# Designing a minibinder against 8-oxo-dGTP diphosphatase

The target is 8-oxo-dGTP diphosphatase from the Terrabacteria group, an enzyme that clears oxidized nucleotides before they can be built into DNA. The binder is a 91-residue helical minibinder.

Target sequence: MINVVAAIIKNKEGKILIAQRNLKKAQGGLWEFPGGKVEYGETQEAAIVREIKEELNMDIKFDECFDEKIYKYPEKTIRLIAINCSMIGDTYEVREHEQIVWVTPDEFFNYKFAPADIYFVNKIVNNK

Starting binder sequence: MSESVDEVAERVIEYYEQGKYGKAFEVLRDFLIKVFKEEGKESFEFNAKLLKMYFAQIPKASEIAKEVLEKGSDIEALEEEFEELEKRYLQ

Predicted complex (target, then binder):
């Protein structure tokens, strides 16, 4: 089973970061919560902080695990772990994505998300 | 226990991948009609928006979700729209 972390990053305004996948990659152009694979011996906190620094040159604070979903594919099983995070400071550099935007949950429906992330879109919008 | 929108989306996608378009349509229709009847219009609209998002890579399913969202002003209108879409996409 492959553990993958995804960051639900809020800025000072309470908006959530979503990122558009590189157009030349698998599922290119679809939107996601950014993240990556947890490496052997790495905690979820270390992994998400490392991935966001690598992809966006952004400093974040791990706040808490939000939810997770297991996806069983023919050749692999993925545990996708969504983590609530806070942006530290206000600087970043988009290194691997086509672009990012800061949105409210209501605005999610204006974007085409990668399928695995839609479970978390639903959970965020329904979090009453 | 009722089936979640995420589970419905997965089943519809799987049926589309298998070429079982009639079964995909029935699953989608039955879920959205049930949601409208049991939970109301606002819940129907929310679930239809999520399904449209899930179906981004399946144009016919995405268009069905879009059209019922636009034309499903009440349960009778929703049922009529599904009848029209069945004729258009399955005949």
């Amino acid at each position: 089973m492959i553990n993958v972390v995804a960051a639900i990053i809020k800025n000072k305004e309470g908006k959530i970061l979503i990122a558009q996948r590189n157009l030349k990659k698998a599922q290119g152009g679809l939107w996601e919560f950014p993240g990556g694979k947890v490496e052997y011996g790495e905690t979820q906190e270390a992994a998400i902080v490392r991935e966001i620094k690598e992809e966006l040159n952004m400093d974040i604070k791990f706040d808490e695990c939000f939810d997770e979903k297991i996806y069983k594919y023919p050749e692999k099983t993925i545990r996708l772990i969504a983590i609530n995070c806070s942006m530290i400071g206000d600087t970043y550099e988009v290194r691997e994505h086509e672009q990012i935007v800061w949105v409210t949950p209501d605005e999610f429906f204006n974007y085409k998300f990668a399928p695995a992330d839609i479970y978390f879109v639903n959970k965020i919008v329904n979090n009453k | 226990m009722s089936e979640s929108v995420d589970e419905v989306a997965e089943r519809v996608i799987e049926y589309y991948e298998q070429g079982k378009y009639g079964k995909a349509f029935e699953v989608l229709r039955d879920f959205l009609i049930k949601v409208f009847k049991e939970e109301g219009k606002e819940s129907f609209e929310f679930n239809a928006k999520l399904l449209k998002m899930y179906f981004a890579q399946i144009p016919k399913a995405s268009e069905i979700a879009k059209e019922v969202l636009e034309k499903g002003s009440d349960i009778e209108a929703l049922e009529e729209e599904f009848e029209e879409l069945e004729k258009r996409y399955l005949q």

The starting design sat mainly on the target's C-terminal helix and the nearby Phe108–Phe113 stretch. Its third helix did most of the work. Phe46, Lys49, Leu50 and Met53 all packed on target Phe109, and Met53 also reached Phe113, Ile118 and Val121. Tyr54 covered Ile118, and Ala56, in the following loop, touched Lys112. From the first helix, Asp6 packed on Tyr119 and hydrogen-bonded to Asn122, while Glu10 formed a salt bridge with Lys69.

Structures and binding effects here are all computed, not measured; plausible as they are, they remain predictions.

## 1. Leu50Phe

This swap changed a helix 3 residue in the middle of the interface. Per the model, Leu50Phe probably lowered affinity for the target by a wide margin, so the starting design remained the best so far. Leu50 had packed on target Phe109 and Asn122. With phenylalanine there, the model could not settle on a reliable placement, so the new contacts are unknown. The larger, rigid ring may simply have been too bulky for the space leucine had filled.

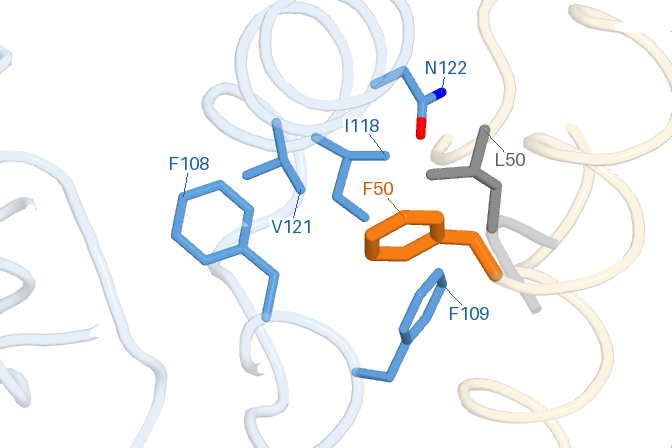
Leu50Phe near target Phe109, Val121 and Asn122, with the old side chain gray, the new one orange and the target's residues blue. Here and below, any dashes link polar atoms that lie close in one sampled model; the text follows the consensus of the predictions, so the two can differ.

## 2. Lys52Ile

Position 52 is also on helix 3, but its lysine had no steady contact with the target. If I had to sum up the predicted effect of Lys52Ile in a word, it'd be neutral, and the swap was not carried forward. Isoleucine found no steady partner either, which may be why so little changed. The touch between the binder's Ala56 and target Lys112 disappeared, with no clear predicted cost.

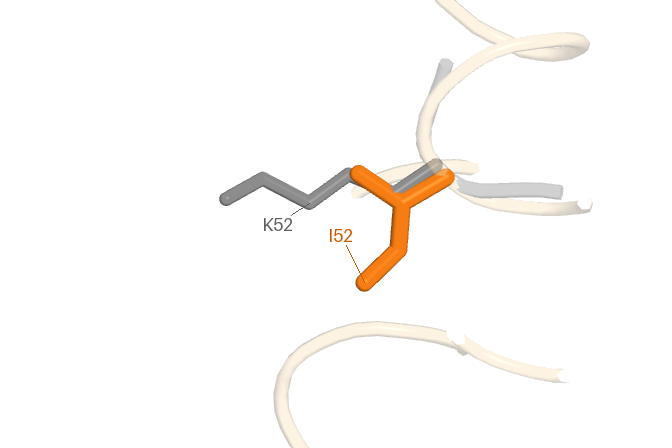
Lys52Ile, with no target residue close enough to be drawn.

## 3. Lys49Val and Met53Phe

This design paired two helix 3 swaps. The modeled complex suggests that Lys49Val with Met53Phe, versus the best design so far, greatly loosened binding to the target, and the pair was dropped. Lys49 had packed on Phe109, and Met53 had covered Phe109, Phe113, Ile118 and Val121. Neither replacement could be placed with confidence. One possible reason is that a stiff aromatic ring followed that varied surface less well than flexible methionine, but the two swaps cannot be separated.

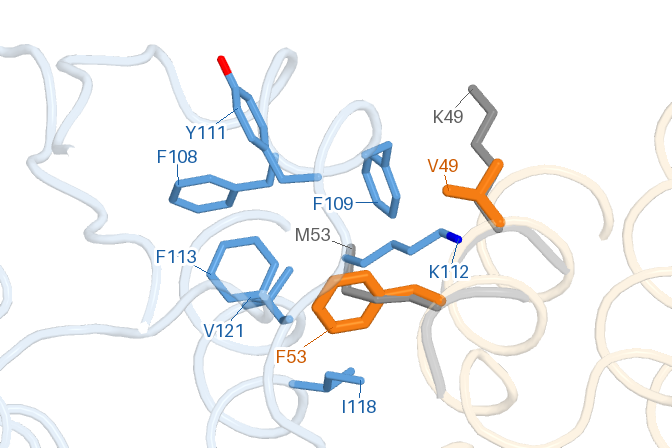
Met53Phe and Lys49Val laid onto the earlier design's pose, near target Phe109, Phe113, Ile118 and Val121.

## 4. Asp6Trp and Met53Asn

Here one swap fell on helix 1 and the other on helix 3. Per the model, Asp6Trp with Met53Asn probably lowered affinity for the target severely, and the best design so far was kept. Asp6 had packed on Tyr119 and hydrogen-bonded to Asn122; Met53 had filled its largely greasy site. No dependable pose emerged for the pair. Asparagine is smaller and more polar than methionine, a likely poor match for Phe109, Ile118 and Val121, though tryptophan at position 6 may have done as much harm.

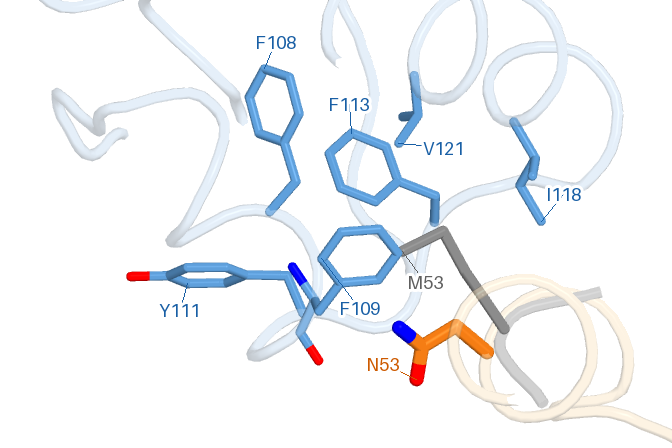
Met53Asn laid onto the earlier design's pose, near target Phe109, Phe113, Ile118 and Val121.

## 5. Tyr54Glu and Ala56Ser

These swaps sat at the end of helix 3 and in the loop after it. If I had to sum up the predicted effect of Tyr54Glu with Ala56Ser in a word, it'd be worse, and by a lot; neither was kept. Tyr54 had packed on Ile118, and Ala56 on Lys112. The model lost confidence in where the new side chains belonged. Glutamate's negative charge probably suited nonpolar Ile118 poorly, but the serine may have contributed.

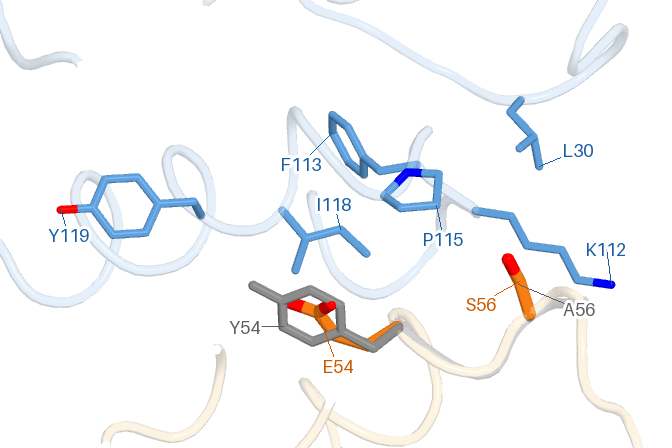
Tyr54Glu and Ala56Ser laid onto the earlier design's pose, near target Lys112 and Ile118.

## 6. Asp6Leu and Ala56Thr

This design returned to positions 6 and 56 with different side chains. The modeled complex suggests that Asp6Leu with Ala56Thr, versus the best design so far, markedly loosened binding to the target, so the starting design still led. Leucine cannot replace the hydrogen bond from Asp6 to Asn122, which may explain part of the loss. Threonine is also bulkier than the alanine that had met Lys112. With no trustworthy pose, the two effects could not be told apart.

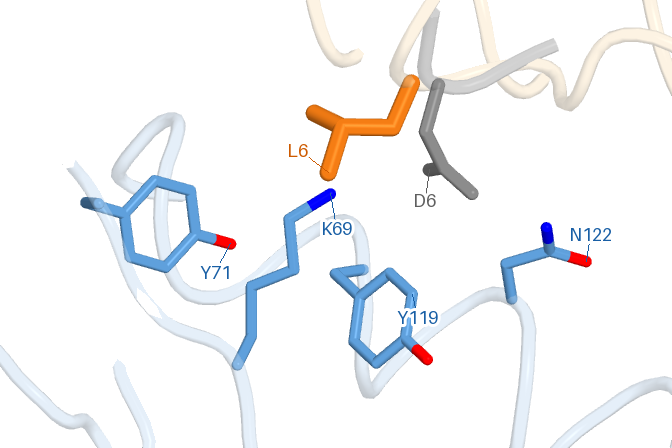
Asp6Leu laid onto the earlier design's pose, near target Tyr119 and Asn122.

## 7. Phe46Lys

Phe46 lay on helix 3, against Phe109, Asn122, Val125 and Asn126 of the target. Per the model, Phe46Lys probably boosted affinity for the target, and this version became the best design so far. The contacts do not explain why. Lysine only grazed Val125 and Asn126, the packing on Phe109 and Asn122 was gone, and Ala56 lost its touch on Lys112. On contacts alone, I would have expected a decline.

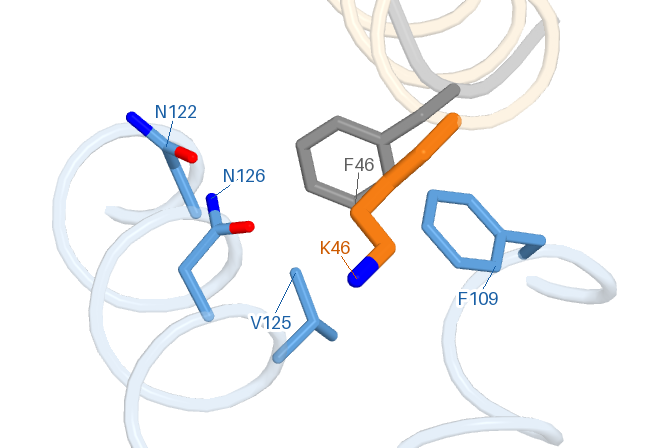
Phe46Lys near target Phe109, Asn122, Val125 and Asn126.

## 8. Leu50Phe and Ala56Ser

Now built on the Lys46 version, this design combined two swaps at positions seen before. If I had to sum up the predicted effect of Leu50Phe with Ala56Ser in a word, it'd be worse, again by a wide margin, and the Lys46 version was retained. Leu50 still packed on Phe109 and Asn122 beforehand, while Ala56 no longer had a steady partner. Neither new side chain settled convincingly. Phenylalanine's extra bulk is a reasonable suspect, but this pair does not prove it.

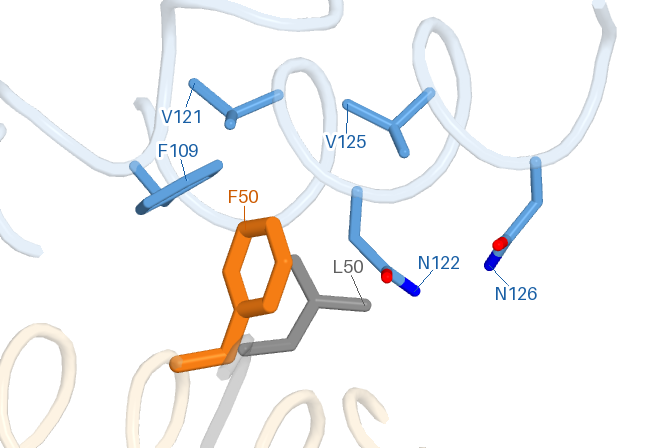
Leu50Phe near target Phe109, Val121, Asn122 and Val125.

## 9. Leu50Lys and Tyr54Trp

Both swaps were on helix 3. The modeled complex suggests that Leu50Lys with Tyr54Trp, versus the best design so far, sharply loosened binding to the target, and neither was adopted. Leu50 had packed on Phe109 and Asn122, and Tyr54 on Ile118. The new arrangement could not be modelled with confidence. Lysine puts a charge where a nonpolar side chain had met Phe109, a plausible cost, although the larger tryptophan may share the blame.

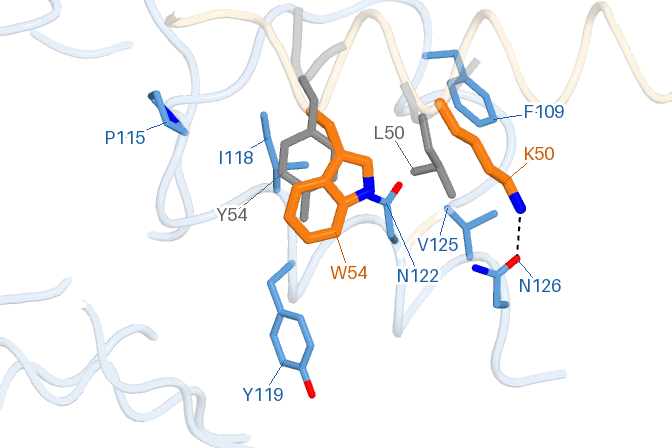
Leu50Lys and Tyr54Trp near target Phe109, Ile118 and Asn122.

## 10. Leu50Phe

This time the swap was made alone on the Lys46 version. Per the model, Leu50Phe probably lowered affinity for the target by a large amount, so Leu50 stayed. As in the starting design, leucine had packed on Phe109 and Asn122, and phenylalanine had no reliable placement. Having lysine rather than phenylalanine at neighboring position 46 had not made the ring acceptable, which is consistent with a problem of size or shape at position 50 itself.

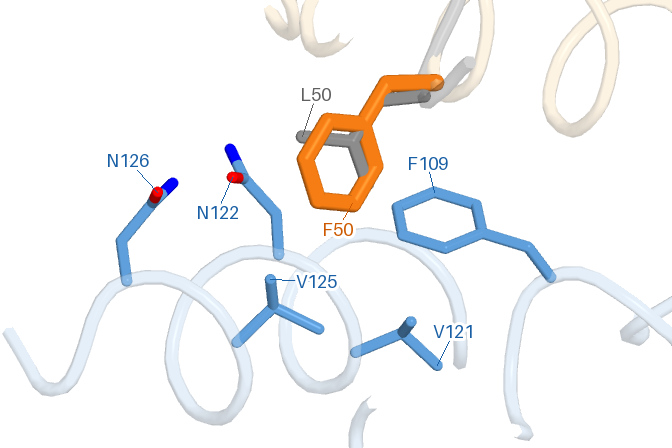
Leu50Phe near target Phe109, Val121, Asn122 and Val125.

## 11. Lys52Leu and Met53Phe

These were adjacent swaps on helix 3. If I had to sum up the predicted effect of Lys52Leu with Met53Phe in a word, it'd be worse, and heavily so; the best design so far was unchanged. Lys52 had no steady target contact, whereas Met53 packed on Phe109, Phe113, Ile118 and Val121. Losing methionine's flexible fit may therefore have mattered more, but with no secure pose that remains a guess.

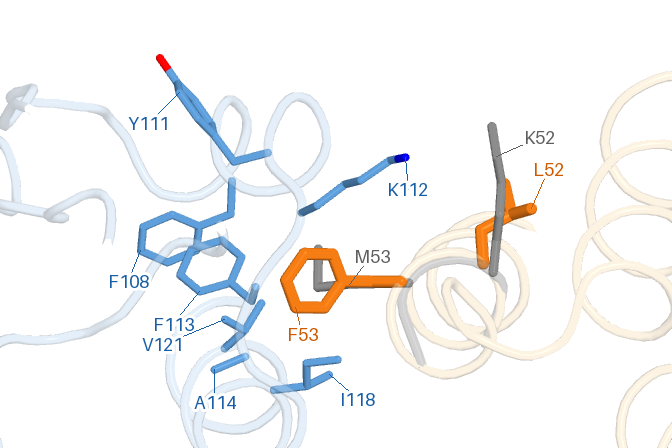
Met53Phe and Lys52Leu laid onto the earlier design's pose, near target Phe113, Ile118 and Val121.

## 12. Glu79Leu

Glu79 sat on helix 5, away from the target. The modeled complex suggests that Glu79Leu, versus the best design so far, greatly loosened binding to the target, and glutamate was kept. There was no steady contact to lose, and the altered binder had no dependable pose, so the interface offers no explanation. The swap did trade a charged side chain for a greasy one, which could have affected the binder itself.

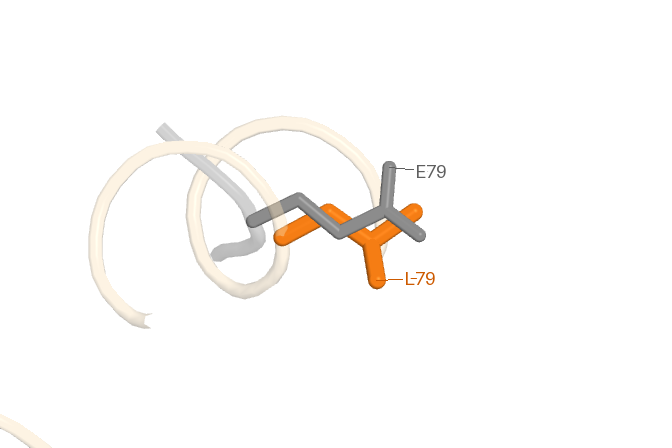
Glu79Leu, with no target residue close enough to be drawn.

## 13. Val5Gln

Val5, on helix 1, lay at the interface's edge and made only slight contact with Asn122. Per the model, Val5Gln probably lowered affinity for the target substantially, and it was not carried forward. Glutamine is longer and more polar, but its position could not be predicted reliably. So slight an original contact does not account for so large a predicted drop.

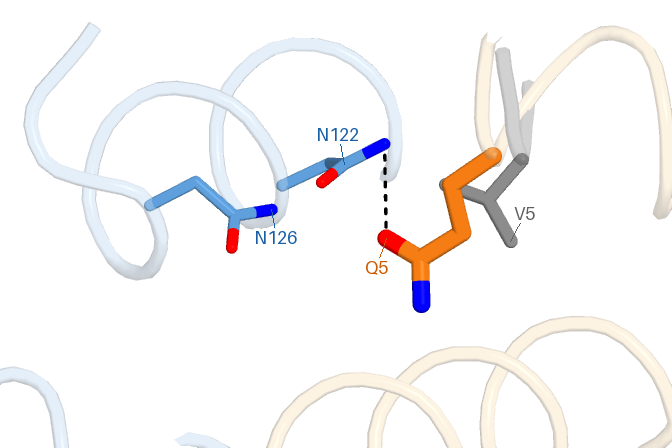
Val5Gln near target Asn122 and Asn126.

## 14. Met53Phe and Val68Leu

This design joined a swap at the interface to one on helix 4. If I had to sum up the predicted effect of Met53Phe with Val68Leu in a word, it'd be worse, by a large step, so the Lys46 version held its place. Val68 had no steady target contact, while Met53 again covered Phe109, Phe113, Ile118 and Val121. The stiffer ring may have fitted that surface poorly, but the pose was too uncertain to separate its effect from that of Val68Leu.

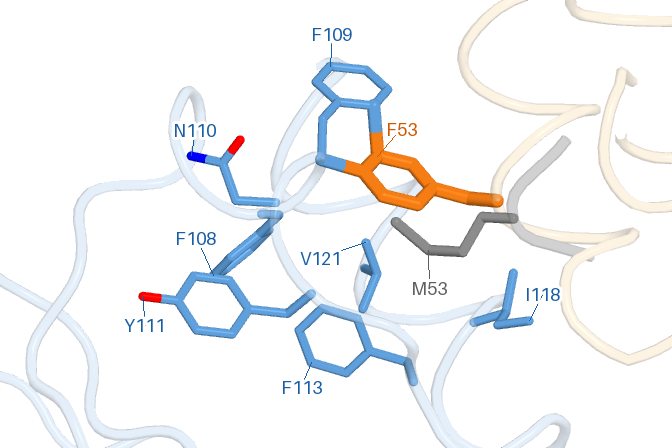
Met53Phe near target Phe109, Phe113, Ile118 and Val121.

## 15. Leu28Met and Lys46Leu

One swap was on helix 2, away from the target, and the other returned to position 46. The modeled complex suggests that Leu28Met with Lys46Leu, versus the best design so far, greatly tightened binding to the target, and both were carried forward. Lys46 had only brushed Val125 and Asn126; Leu46 packed on Phe109 and Val125. Met53 also gained contact with Phe108. Leucine's nonpolar side chain probably suited those neighbors better than a charged lysine. Met28 made no steady target contact, though its share in the gain was not tested separately.

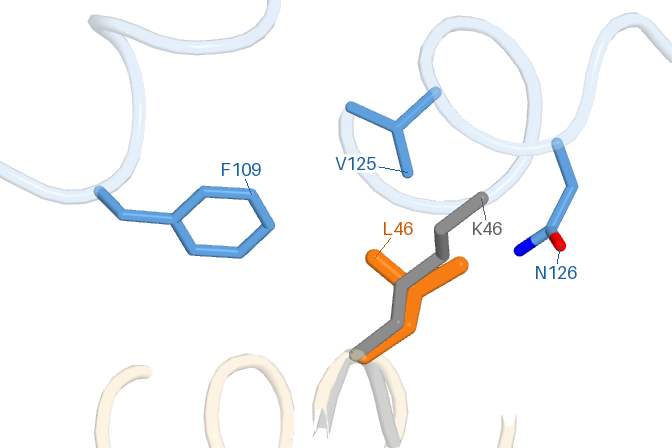
Lys46Leu near target Phe109, Val125 and Asn126.

## 16. Glu79Leu

The helix 5 swap was now made on the version with Met28 and Leu46. Per the model, Glu79Leu probably lowered affinity for the target by a wide margin, and Glu79 was retained. This time the side chain could be placed, but neither glutamate nor leucine had a steady target contact. The cause must lie outside the direct contacts at this position, and the model does not reveal it.

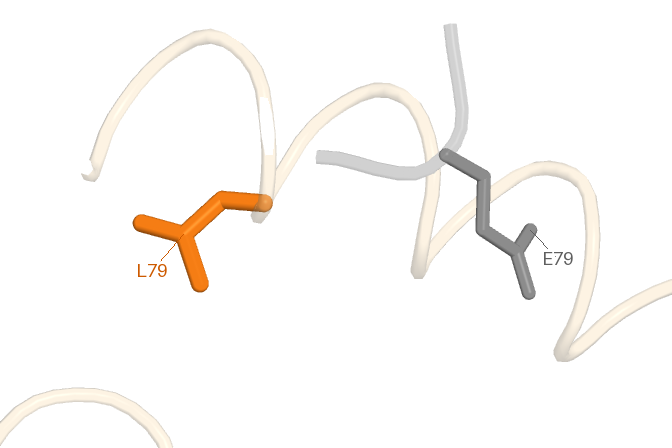
Glu79Leu, with the old binder laid onto the new pose and no target residue close enough to be drawn.

## 17. Leu50Phe

This swap, too, was made alone on the version with Met28 and Leu46. If I had to sum up the predicted effect of Leu50Phe in a word, it'd be worse, by a large margin, and it was not adopted. Here the ring was placed, packing on Phe109, Val121, Asn122 and Val125, more residues than leucine had touched. Glu10 also regained its salt bridge with Lys69. Yet Leu46 lost Val125 and Met53 lost Phe108. The bulkier ring may have crowded its neighbors, gaining contacts of its own at the expense of theirs.

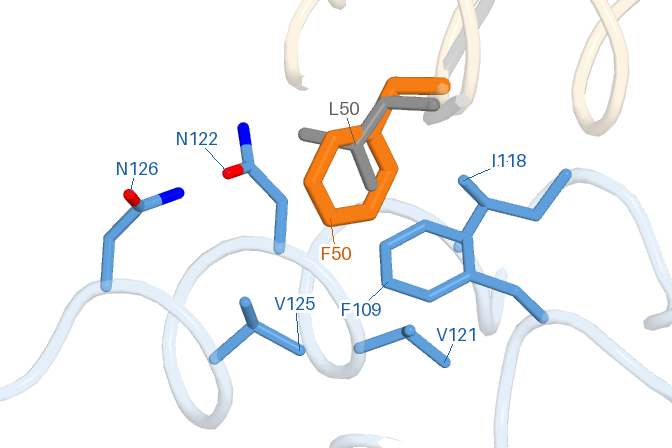
Leu50Phe near target Phe109, Val121, Asn122 and Val125.

## The best design and what the target wants

The best design overall was the fifteenth, which differs from the start by Leu28Met and Phe46Leu. It was predicted to bind far better than the starting design, with a confidently modelled interface.

Final binder sequence: MSESVDEVAERVIEYYEQGKYGKAFEVMRDFLIKVFKEEGKESFELNAKLLKMYFAQIPKASEIAKEVLEKGSDIEALEEEFEELEKRYLQ

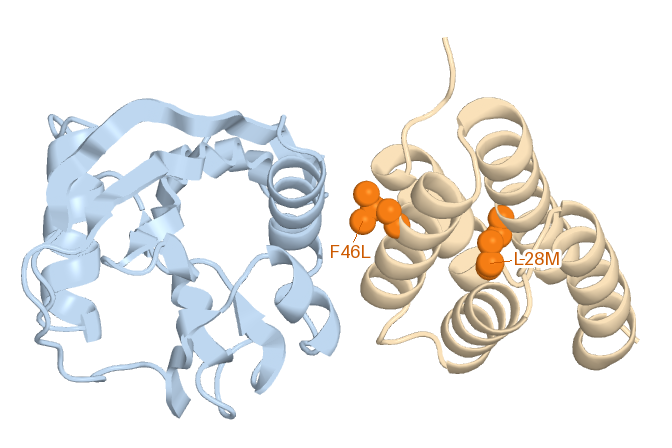
The whole final complex, with the target pale blue, the binder pale orange and the side chains that differ from the start shown as orange spheres.

The predictions favor a binder whose third helix lays compact or flexible nonpolar side chains along the target's Phe109, Ile118, Val121 and Val125. Position 50 gives the clearest lesson: keep leucine, because phenylalanine alone was predicted to be far worse on three different backgrounds, even when it made more contacts. At position 46, lysine was favored over phenylalanine, and leucine, arriving with Leu28Met, did better still.

Methionine looks best at position 53, where it spans several greasy target residues, but phenylalanine and asparagine were tried only alongside other swaps. The same caution applies to keeping Asp6 for Tyr119 and Asn122, Lys49 for Phe109, and Tyr54 for Ile118. Ala56 is a weaker case: its contact with Lys112 came and went, and its replacements were never tested alone.

Residues beyond the main contacts also deserve care. Replacing Val5 or Glu79 was predicted to be costly for reasons the interface does not show, whereas Lys52 tolerated isoleucine. More contact is not a sufficient goal here: the predictions favor side chains that fit without disturbing their neighbors.